# Designing a minibinder against enterobactin synthase component D

The target is enterobactin synthase component D from Hyphomicrobiales.

Target sequence: MLLANLFDPAVAVSEAVLPHRIGMLYPEERAAIAGAVYRRRLEFSTGRACARQAMDALGLPAAAIPVSADRTPIWPEGITGSISHSVTRCAAAVARHSDGITAIGLDIEETSPLEEVFAEEICTIREREWLAHRPAGERGLLLKVIFCAKESAYKCQYPITKSIFDFDVLRIELDLPEKRFSAYFEADVLPFRHGDRLDGRIRFFEDHIAAGAMLR

Starting binder: DEEIRKIAEEIEDIIHNNFTRRELLEFLAQLREFFKNKDDGKVVKETIERIKEKLSGKNAAKIIKFLSRLDPEEKKAFIKYLLREYRQLI

This is the structural model for those sequences.
């Protein structure tokens, strides 16, 4: 499974291949996709189904997960989670605050390399330097891994800070042998300070990358 | 300026309602090539055709018109904006 060991055991995960048909949605969820094309509706409904399956694995009742004005999921009271999708898959991770988990962030991506020209938009100077010392054939994939890790860390911090910021405010340090990463704040994003860190894990499985960030 | 900001807001609505996450990433890749090779008539034509494949006629026309008006700094800003939309499209 793509999400295997991506988080601590208290976090429930669910993943699915995108089906052919749009799944069931609560009325409160439908507003978010009222004007959306079929493929967008399919991604959305599958992601919500994954989230509810993860909630069920924690023994939580099924509930609507609407979209807030800032385009993030509204989780039931006492719950934190993250939803992500790729071209072919959806994934969700859910945890209880009562299990000592303040926030989680999840991102899944295909292993197809990201074009190196995007490093200017995505990377800090130190990340670009790190990439430049890697074999040229690996750089596109590693840029995708950095992007995936940044997305997971960004989603993890957002419920706490409610801050929107550019990609270079977080700096990723990869530990590929240990399948881990650290995301460092390059500026104050209160309550986080410059140099503060979020920790996460990385997994490669088949044609996908998954990154999971967690804050206790 | 104000006119470009207003058009960017319309494009945000188009993106939110019409793109999957995969389609947005594909659009970003096409757009980077379009900005890089804008003097090549073949690349411009192919890029316009790919936009028309992804979007309905009126939405495609809005995006094509918007893209044709961007100076180099605005192109950079638009790429960053789309990467942020890719981040928050859930």
């Amino acid at each position: 499974m793509l999400l295997a060991n991506l988080f601590d055991p208290a976090v429930a995960v669910s993943e699915a291949v995108l089906p052919h048909r749009i799944g069931m949605l609560y009325p409160e969820e439908r507003a978010a996709i009222a004007g959306a094309v079929y493929r967008r509706r399919l991604e959305f409904s599958t992601g919500r189904a994954c989230a509810r399956q993860a909630m069920d694995a924690l023994g939580l009742p099924a509930a609507a997960i609407p979209v807030s004005a800032d385009r993030t999921p509204i989780w039931p009271e006492g719950i934190t989670g993250s939803i992500s999708h790729s071209v072919t898959r959806c994934a969700a991770a859910v945890a209880r605050h009562s299990d000592g988990i303040t926030a989680i962030g999840l991102d899944i991506e295909e292993t197809s390399p990201l074009e190196e020209v995007f490093a200017e938009e995505i990377c800090t100077i130190r990340e670009r330097e790190w990439l430049a010392h890697r074999p040229a054939g690996e750089r596109g994939l590693l840029l995708k891994v950095i992007f995936c890790a940044k997305e997971s860390a960004y989603k993890c911090q957002y419920p706490i800070t409610k801050s929107i910021f550019d990609f270079d405010v977080l700096r990723i340090e990869l530990d590929l042998p240990e399948k881990r990463f650290s995301a460092y704040f390059e500026a104050d994003v209160l309550p986080f300070r410059h140099g503060d860190r979020l920790d996460g894990r990385i997994r490669f499985f088949e044609d996908h990358i998954a990154a999971g960030a967690m804050l206790r | 300026d104000e006119e470009i900001r207003k058009i960017a807001e319309e494009i945000e609505d188009i993106i939110h309602n019409n793109f999957t996450r995969r389609e947005l990433l594909e659009f970003l890749a096409q757009l980077r090539e379009f900005f890089k090779n804008k003097d090549d008539g073949k690349v411009v034509k192919e890029t316009i055709e790919r936009i028309k494949e992804k979007l309905s006629g009126k939405n495609a026309a809005k995006i094509i018109k918007f893209l044709s008006r961007l100076d180099p700094e605005e192109k950079k800003a638009f790429i960053k904006y789309l990467l942020r939309e890719y981040r928050q499209l859930i």

Every structure and binding outcome described here comes from computation rather than experiment.

## Trial 1: R87K

The R87K variant is predicted to bind no differently from the starting design, our first template. In the binder's C-terminal loop, Arg87 forms a salt bridge with target Glu151, lies against Tyr154 and Phe167, and hydrogen-bonds to the Phe165 backbone. Lysine keeps the salt bridge and Tyr154 contact and adds Ile164, suggesting that either long, positive side chain serves. The template is unchanged.

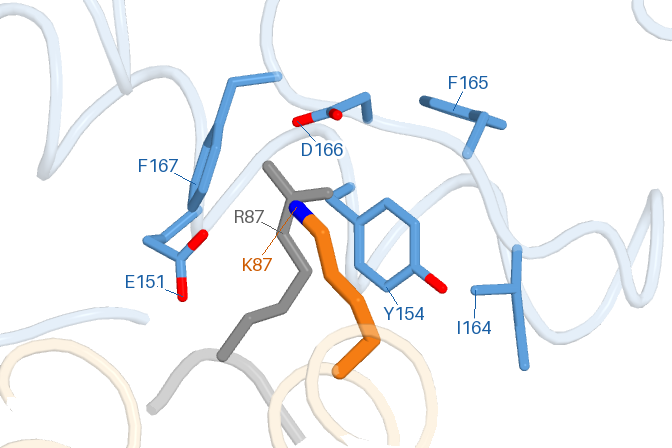
R87K near target Glu151, Tyr154 and Phe167, with the old side chain gray, the new one orange and target residues blue. Dashes in these pictures mark polar contacts in a single prediction; the description keeps to bonds found in a majority of the models.

## Trial 2: Q88R

Versus the template, Q88R is expected to bind equally well. Binder Gln88, in the same loop, only grazes target Arg71 and Ile164. Arginine brings a like charge near Arg71, with no evident penalty. Gln88 stays.

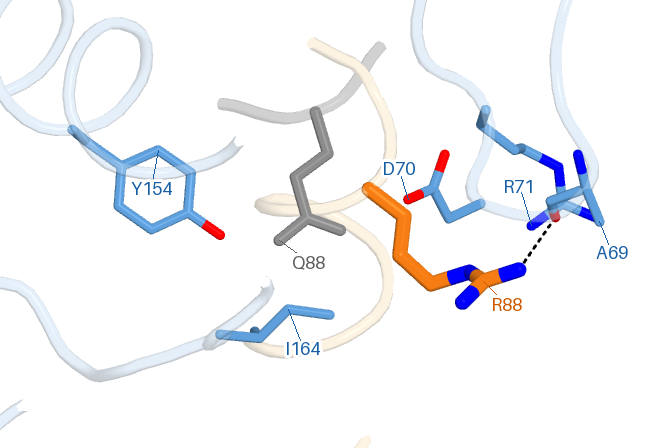
Q88R near target Arg71 and Ile164.

## Trial 3: Y86H

With Y86H in place, predicted binding is stronger than for the template. The binder's loop residue Tyr86 hydrogen-bonds to target Glu109 and rests on Phe147. Histidine bonds to Glu151 instead, while binder Leu25 gains contact with target Phe118. The smaller polar ring may fit this acidic region more easily. The variant becomes the template.

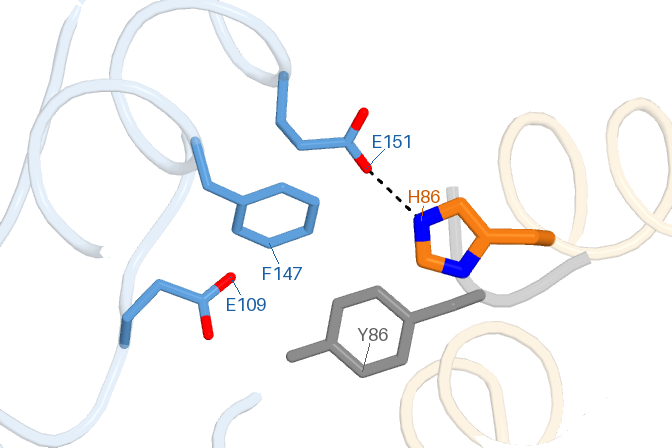
Y86H near target Glu109, Phe147 and Glu151.

## Trial 4: R87S

Modelled binding by the R87S variant trails that of the template. Binder Arg87 pairs with target Glu151 and lies against Tyr154 and Phe167; with serine, the binder cannot be placed reliably. Since lysine is tolerated, the position probably needs length, positive charge or both. Arg87 stays.

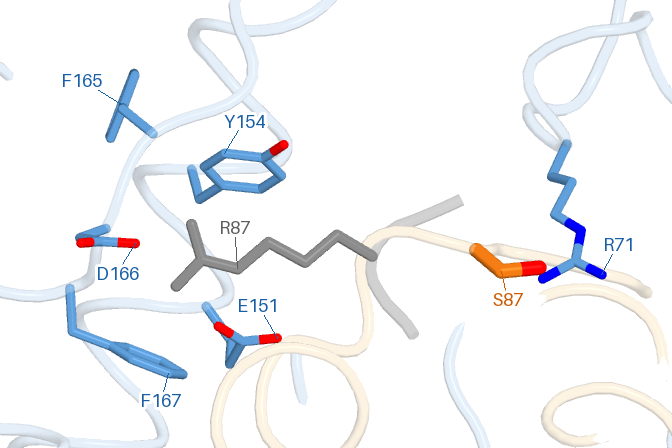
R87S near target Glu151, Tyr154 and Phe167.

## Trial 5: R32K

The R32K variant's predicted affinity increases. In binder helix 2, Arg32 forms salt bridges with target Glu121 and Asp166. Lysine pairs with Glu120 and Glu121 and lies against Val117 and Phe118, suiting a helix that is both acidic and hydrophobic.

The whole binder also shifts. Its Asp13 pairs with target Arg71, Arg21 pairs with Glu109, and Leu28 meets Phe118. Binder Arg21 and Arg22 escape the like charges of target Lys155 and Lys144, although His86 loses its bond to target Glu151. The gain may therefore owe much to repositioning. R32K joins Y86H in the template.

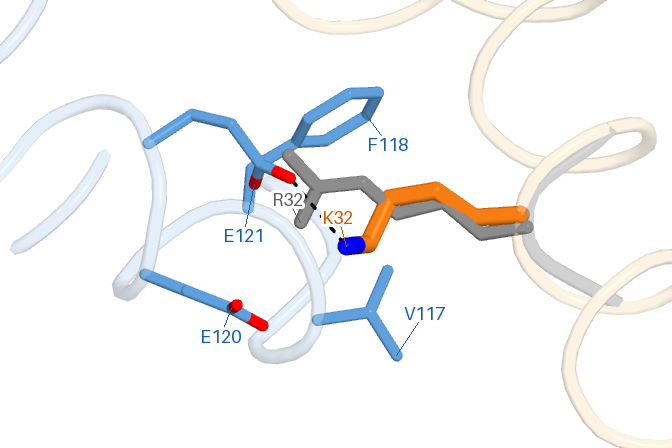
R32K near target Val117, Phe118, Glu120 and Glu121, with the old binder superimposed on the new pose.

## Trial 6: I90V

Carrying I90V, the binder is expected to attach with equal firmness. Its terminal Ile90 only brushes target Arg48, Arg71 and Ile83, and valine makes similarly faint contact with Ile83, Ser84, His85 and Lys155. So loose a fit probably leaves little to lose by shortening the side chain. Ile90 stays.

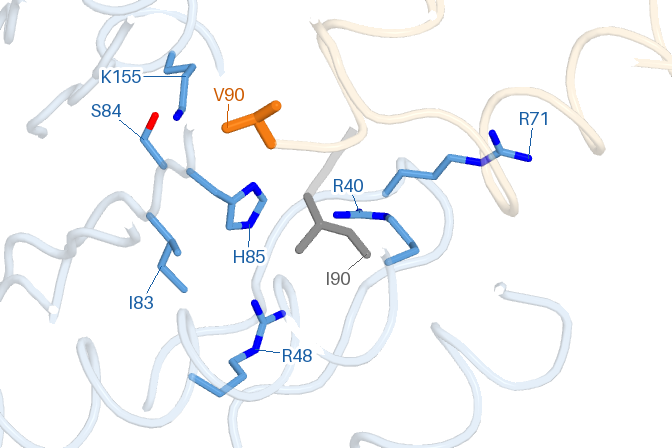
I90V near target Ile83, Ser84, His85 and Lys155.

## Trial 7: Q88F

The Q88F variant is computed to match the template in binding. Binder Gln88 now rests on target Ile164, whereas phenylalanine lies against Arg71, Thr72, Tyr154 and Tyr158. The broader contact brings no advantage and, with Q88R, suggests a permissive position. The substitution is not kept.

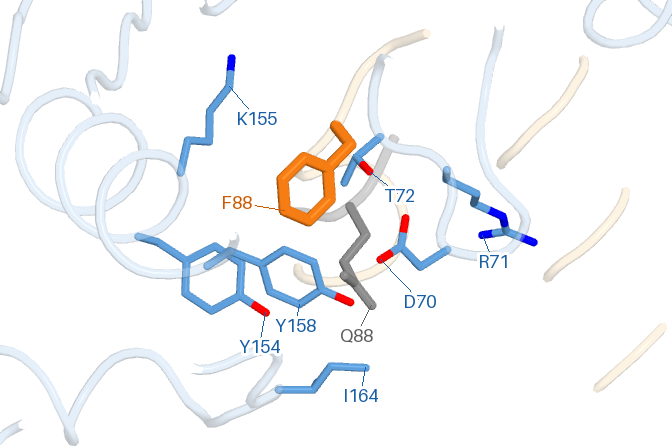
Q88F near target Arg71, Thr72, Tyr154 and Tyr158.

## Trial 8: E85I

Versus the template, E85I is predicted to bind about as well. Glu85, in binder helix 5, scarcely reaches target Ile164, and isoleucine finds no lasting partner. Elsewhere, binder Asn17 loses its backbone bond to target Val37, and Leu83 leaves Phe118, without apparent cost. Position 85 seems peripheral, and glutamate stays.

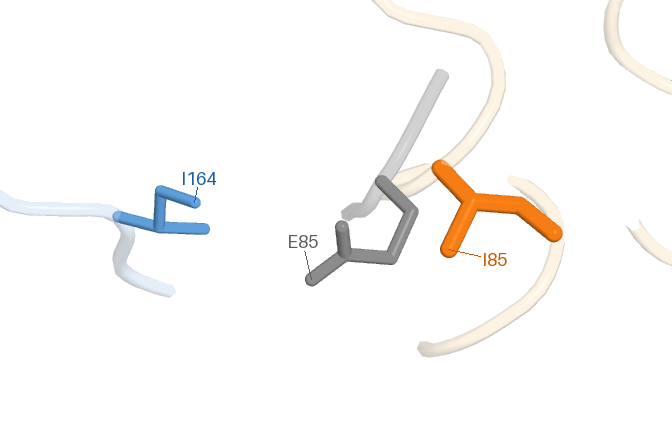
E85I near target Ile164.

## Trial 9: R84L

With R84L in place, modelled binding is weaker than for the template. Arg84, in binder helix 5, runs along target Ile164, Phe165 and Asp166, forming a salt bridge with the aspartate. Leucine contacts Phe167 instead, and binder Gln88 settles against target Arg71. Neither contact appears to replace the charge pair. Arg84 stays.

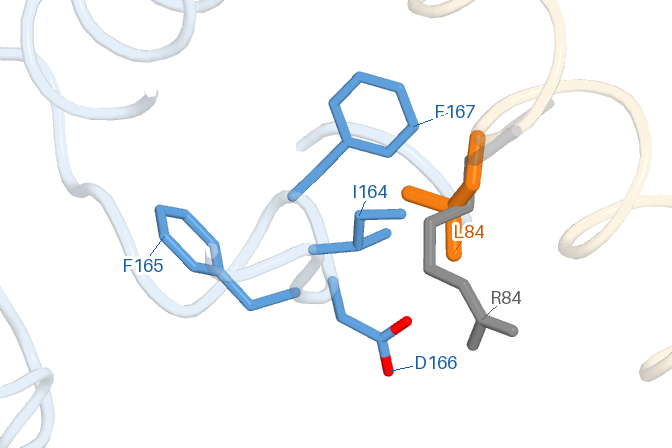
R84L near target Ile164, Phe165, Asp166 and Phe167.

## Trial 10: R84Q

Predicted binding by the R84Q variant falls short of the template's. Glutamine still touches target Ile164, but offers Asp166 a neutral hydrogen bond in place of the salt bridge. Binder Lys32 also leaves target Phe118, and Arg22 approaches the like-charged Lys144. Both substitutions at position 84 thus point to a need for positive charge, and the template is unchanged.

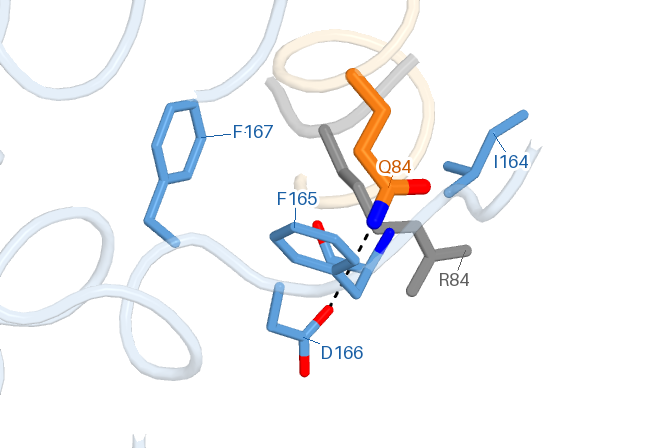
R84Q near target Ile164, Phe165 and Asp166.

## Trial 11: R21Q

The R21Q variant's computed affinity decreases. Arg21, in binder helix 2, forms salt bridges with target Asp107, Glu109 and Glu151 and contacts Phe147. With glutamine, only a backbone hydrogen bond to target Glu43 is seen. Binder Lys32 also loses target Glu120, while Glu85 gains Arg71. Leaving the acidic cluster without its positive partner is the likely cause. Arg21 stays.

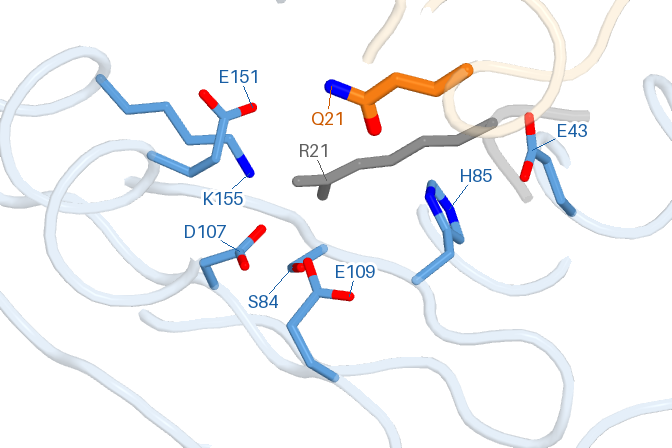
R21Q near target Glu43, Asp107, Glu109 and Glu151.

## Trial 12: L83I

Carrying L83I, the binder is predicted to attach far less firmly. Leu83, in binder helix 5, nestles against target Phe118, Glu121 and Phe167. With isoleucine, no dependable binding arrangement emerges. The two are equally large and similarly hydrophobic, so shape may matter: isoleucine branches closer to the backbone and suits a helix less well. Leu83 stays.

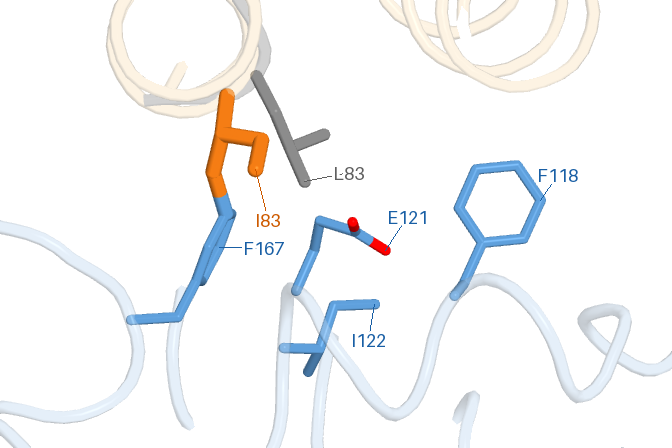
L83I near target Phe118, Glu121 and Phe167.

## Trial 13: L83Q

The L83Q variant is expected to be a much weaker binder than the template. Its position on the target is uncertain. Glutamine avoids isoleucine's early branch, but its polar amide is probably a poor substitute for leucine against the target's Phe118 and Phe167 rings. It is not kept.

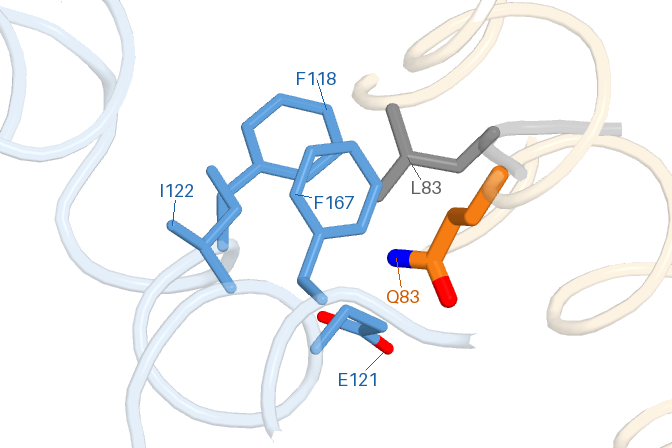
L83Q near target Phe118, Glu121 and Phe167, with the variant superimposed on the earlier design's pose.

## Trial 14: L83E

Versus the template, L83E is predicted to bind far worse. Again the complex cannot be modelled with confidence. In leucine's place, glutamate would put negative charge beside target Glu121 and the aromatic rings. Together, the substitutions suggest that this site needs both leucine's shape and its hydrophobicity. The template is unchanged.

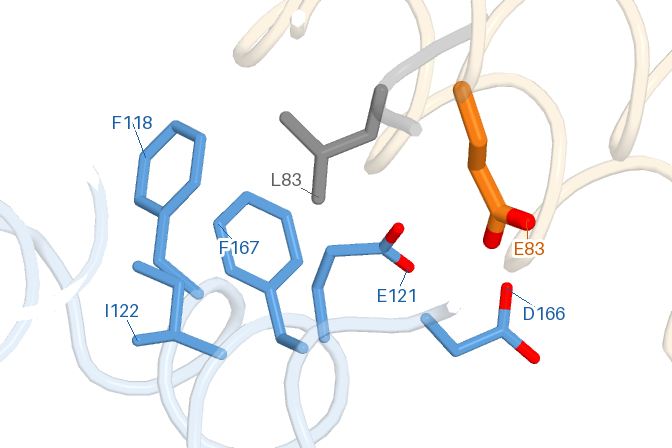
L83E near target Phe118, Glu121 and Phe167.

## Trial 15: I79N

With I79N in place, computed binding is much weaker than for the template. Binder Ile79, in helix 5, makes only glancing contact with target Glu121, yet asparagine leaves the binder without a reliable placement. That contact cannot explain so large an effect; isoleucine may instead support the binder's own fold. Ile79 stays.

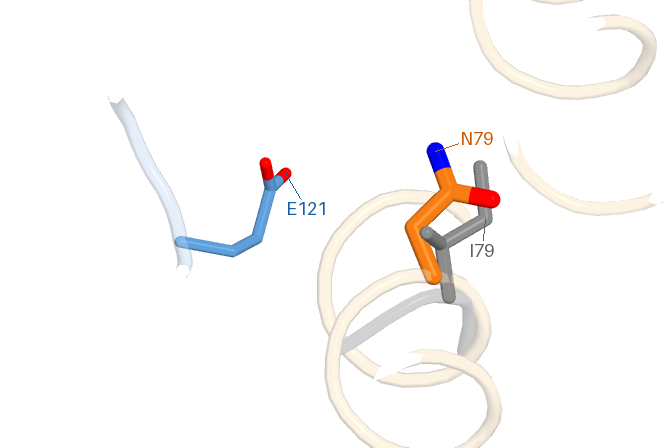
I79N near target Glu121, with the variant superimposed on the earlier design's pose.

## Trial 16: N17Y

Predicted binding by the N17Y variant far surpasses that of the template. Asn17, in binder helix 1, touches target Gly35 and forms a backbone-to-backbone hydrogen bond with Val37. Tyrosine keeps both and also covers Ala36, its broad ring plausibly suiting these small loop residues. Binder Phe19 gains a backbone hydrogen bond to target Arg40, while Leu83 and Arg87 lose packing against Phe118 and Glu151, respectively. These modest changes only partly explain the large gain. The variant becomes the template.

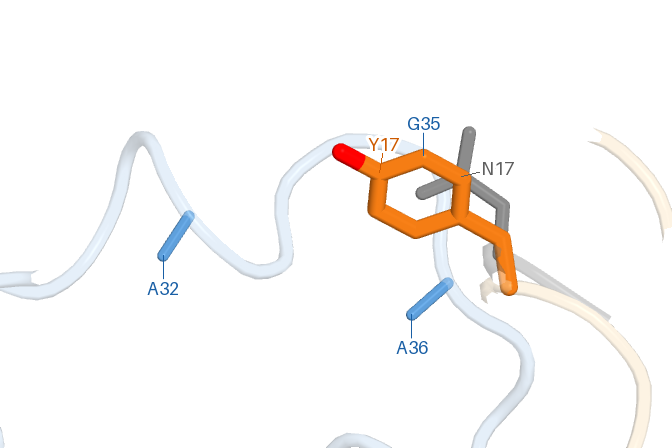
N17Y near target Ala32, Gly35 and Ala36.

## What the target wants from a binder

The best design combines N17Y, R32K and Y86H. Its interface is modelled with confidence, and it is predicted to bind far better than the starting design.

Final binder: DEEIRKIAEEIEDIIHYNFTRRELLEFLAQLKEFFKNKDDGKVVKETIERIKEKLSGKNAAKIIKFLSRLDPEEKKAFIKYLLREHRQLI

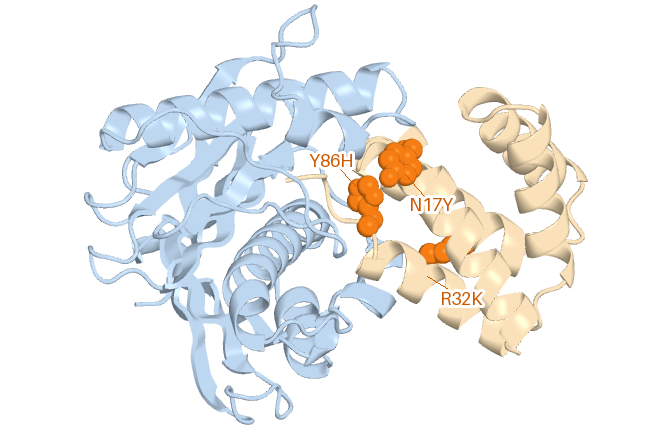
The final complex, with the target pale blue, the binder pale orange and side chains that differ from the start as orange spheres.

The predictions favor long, positive side chains facing the target's acidic residues: binder Arg21 at Asp107, Glu109 and Glu151; Lys32 at Glu120 and Glu121; Arg84 at Asp166; and arginine or lysine at position 87, beside Glu151. They also favor binder Tyr17 over the target's Gly35–Ala36 loop, Leu83 against Phe167 and Glu121, and isoleucine at position 79. Histidine is preferred to tyrosine at binder position 86, although it has no steady target contact in the final model.

Binder positions 85, 88 and 90 tolerate the substitutions tried without a predicted gain. The changes to avoid, on these predictions, are neutral residues at positions 21, 84 and 87, asparagine at 79, and replacement of Leu83, even by isoleucine.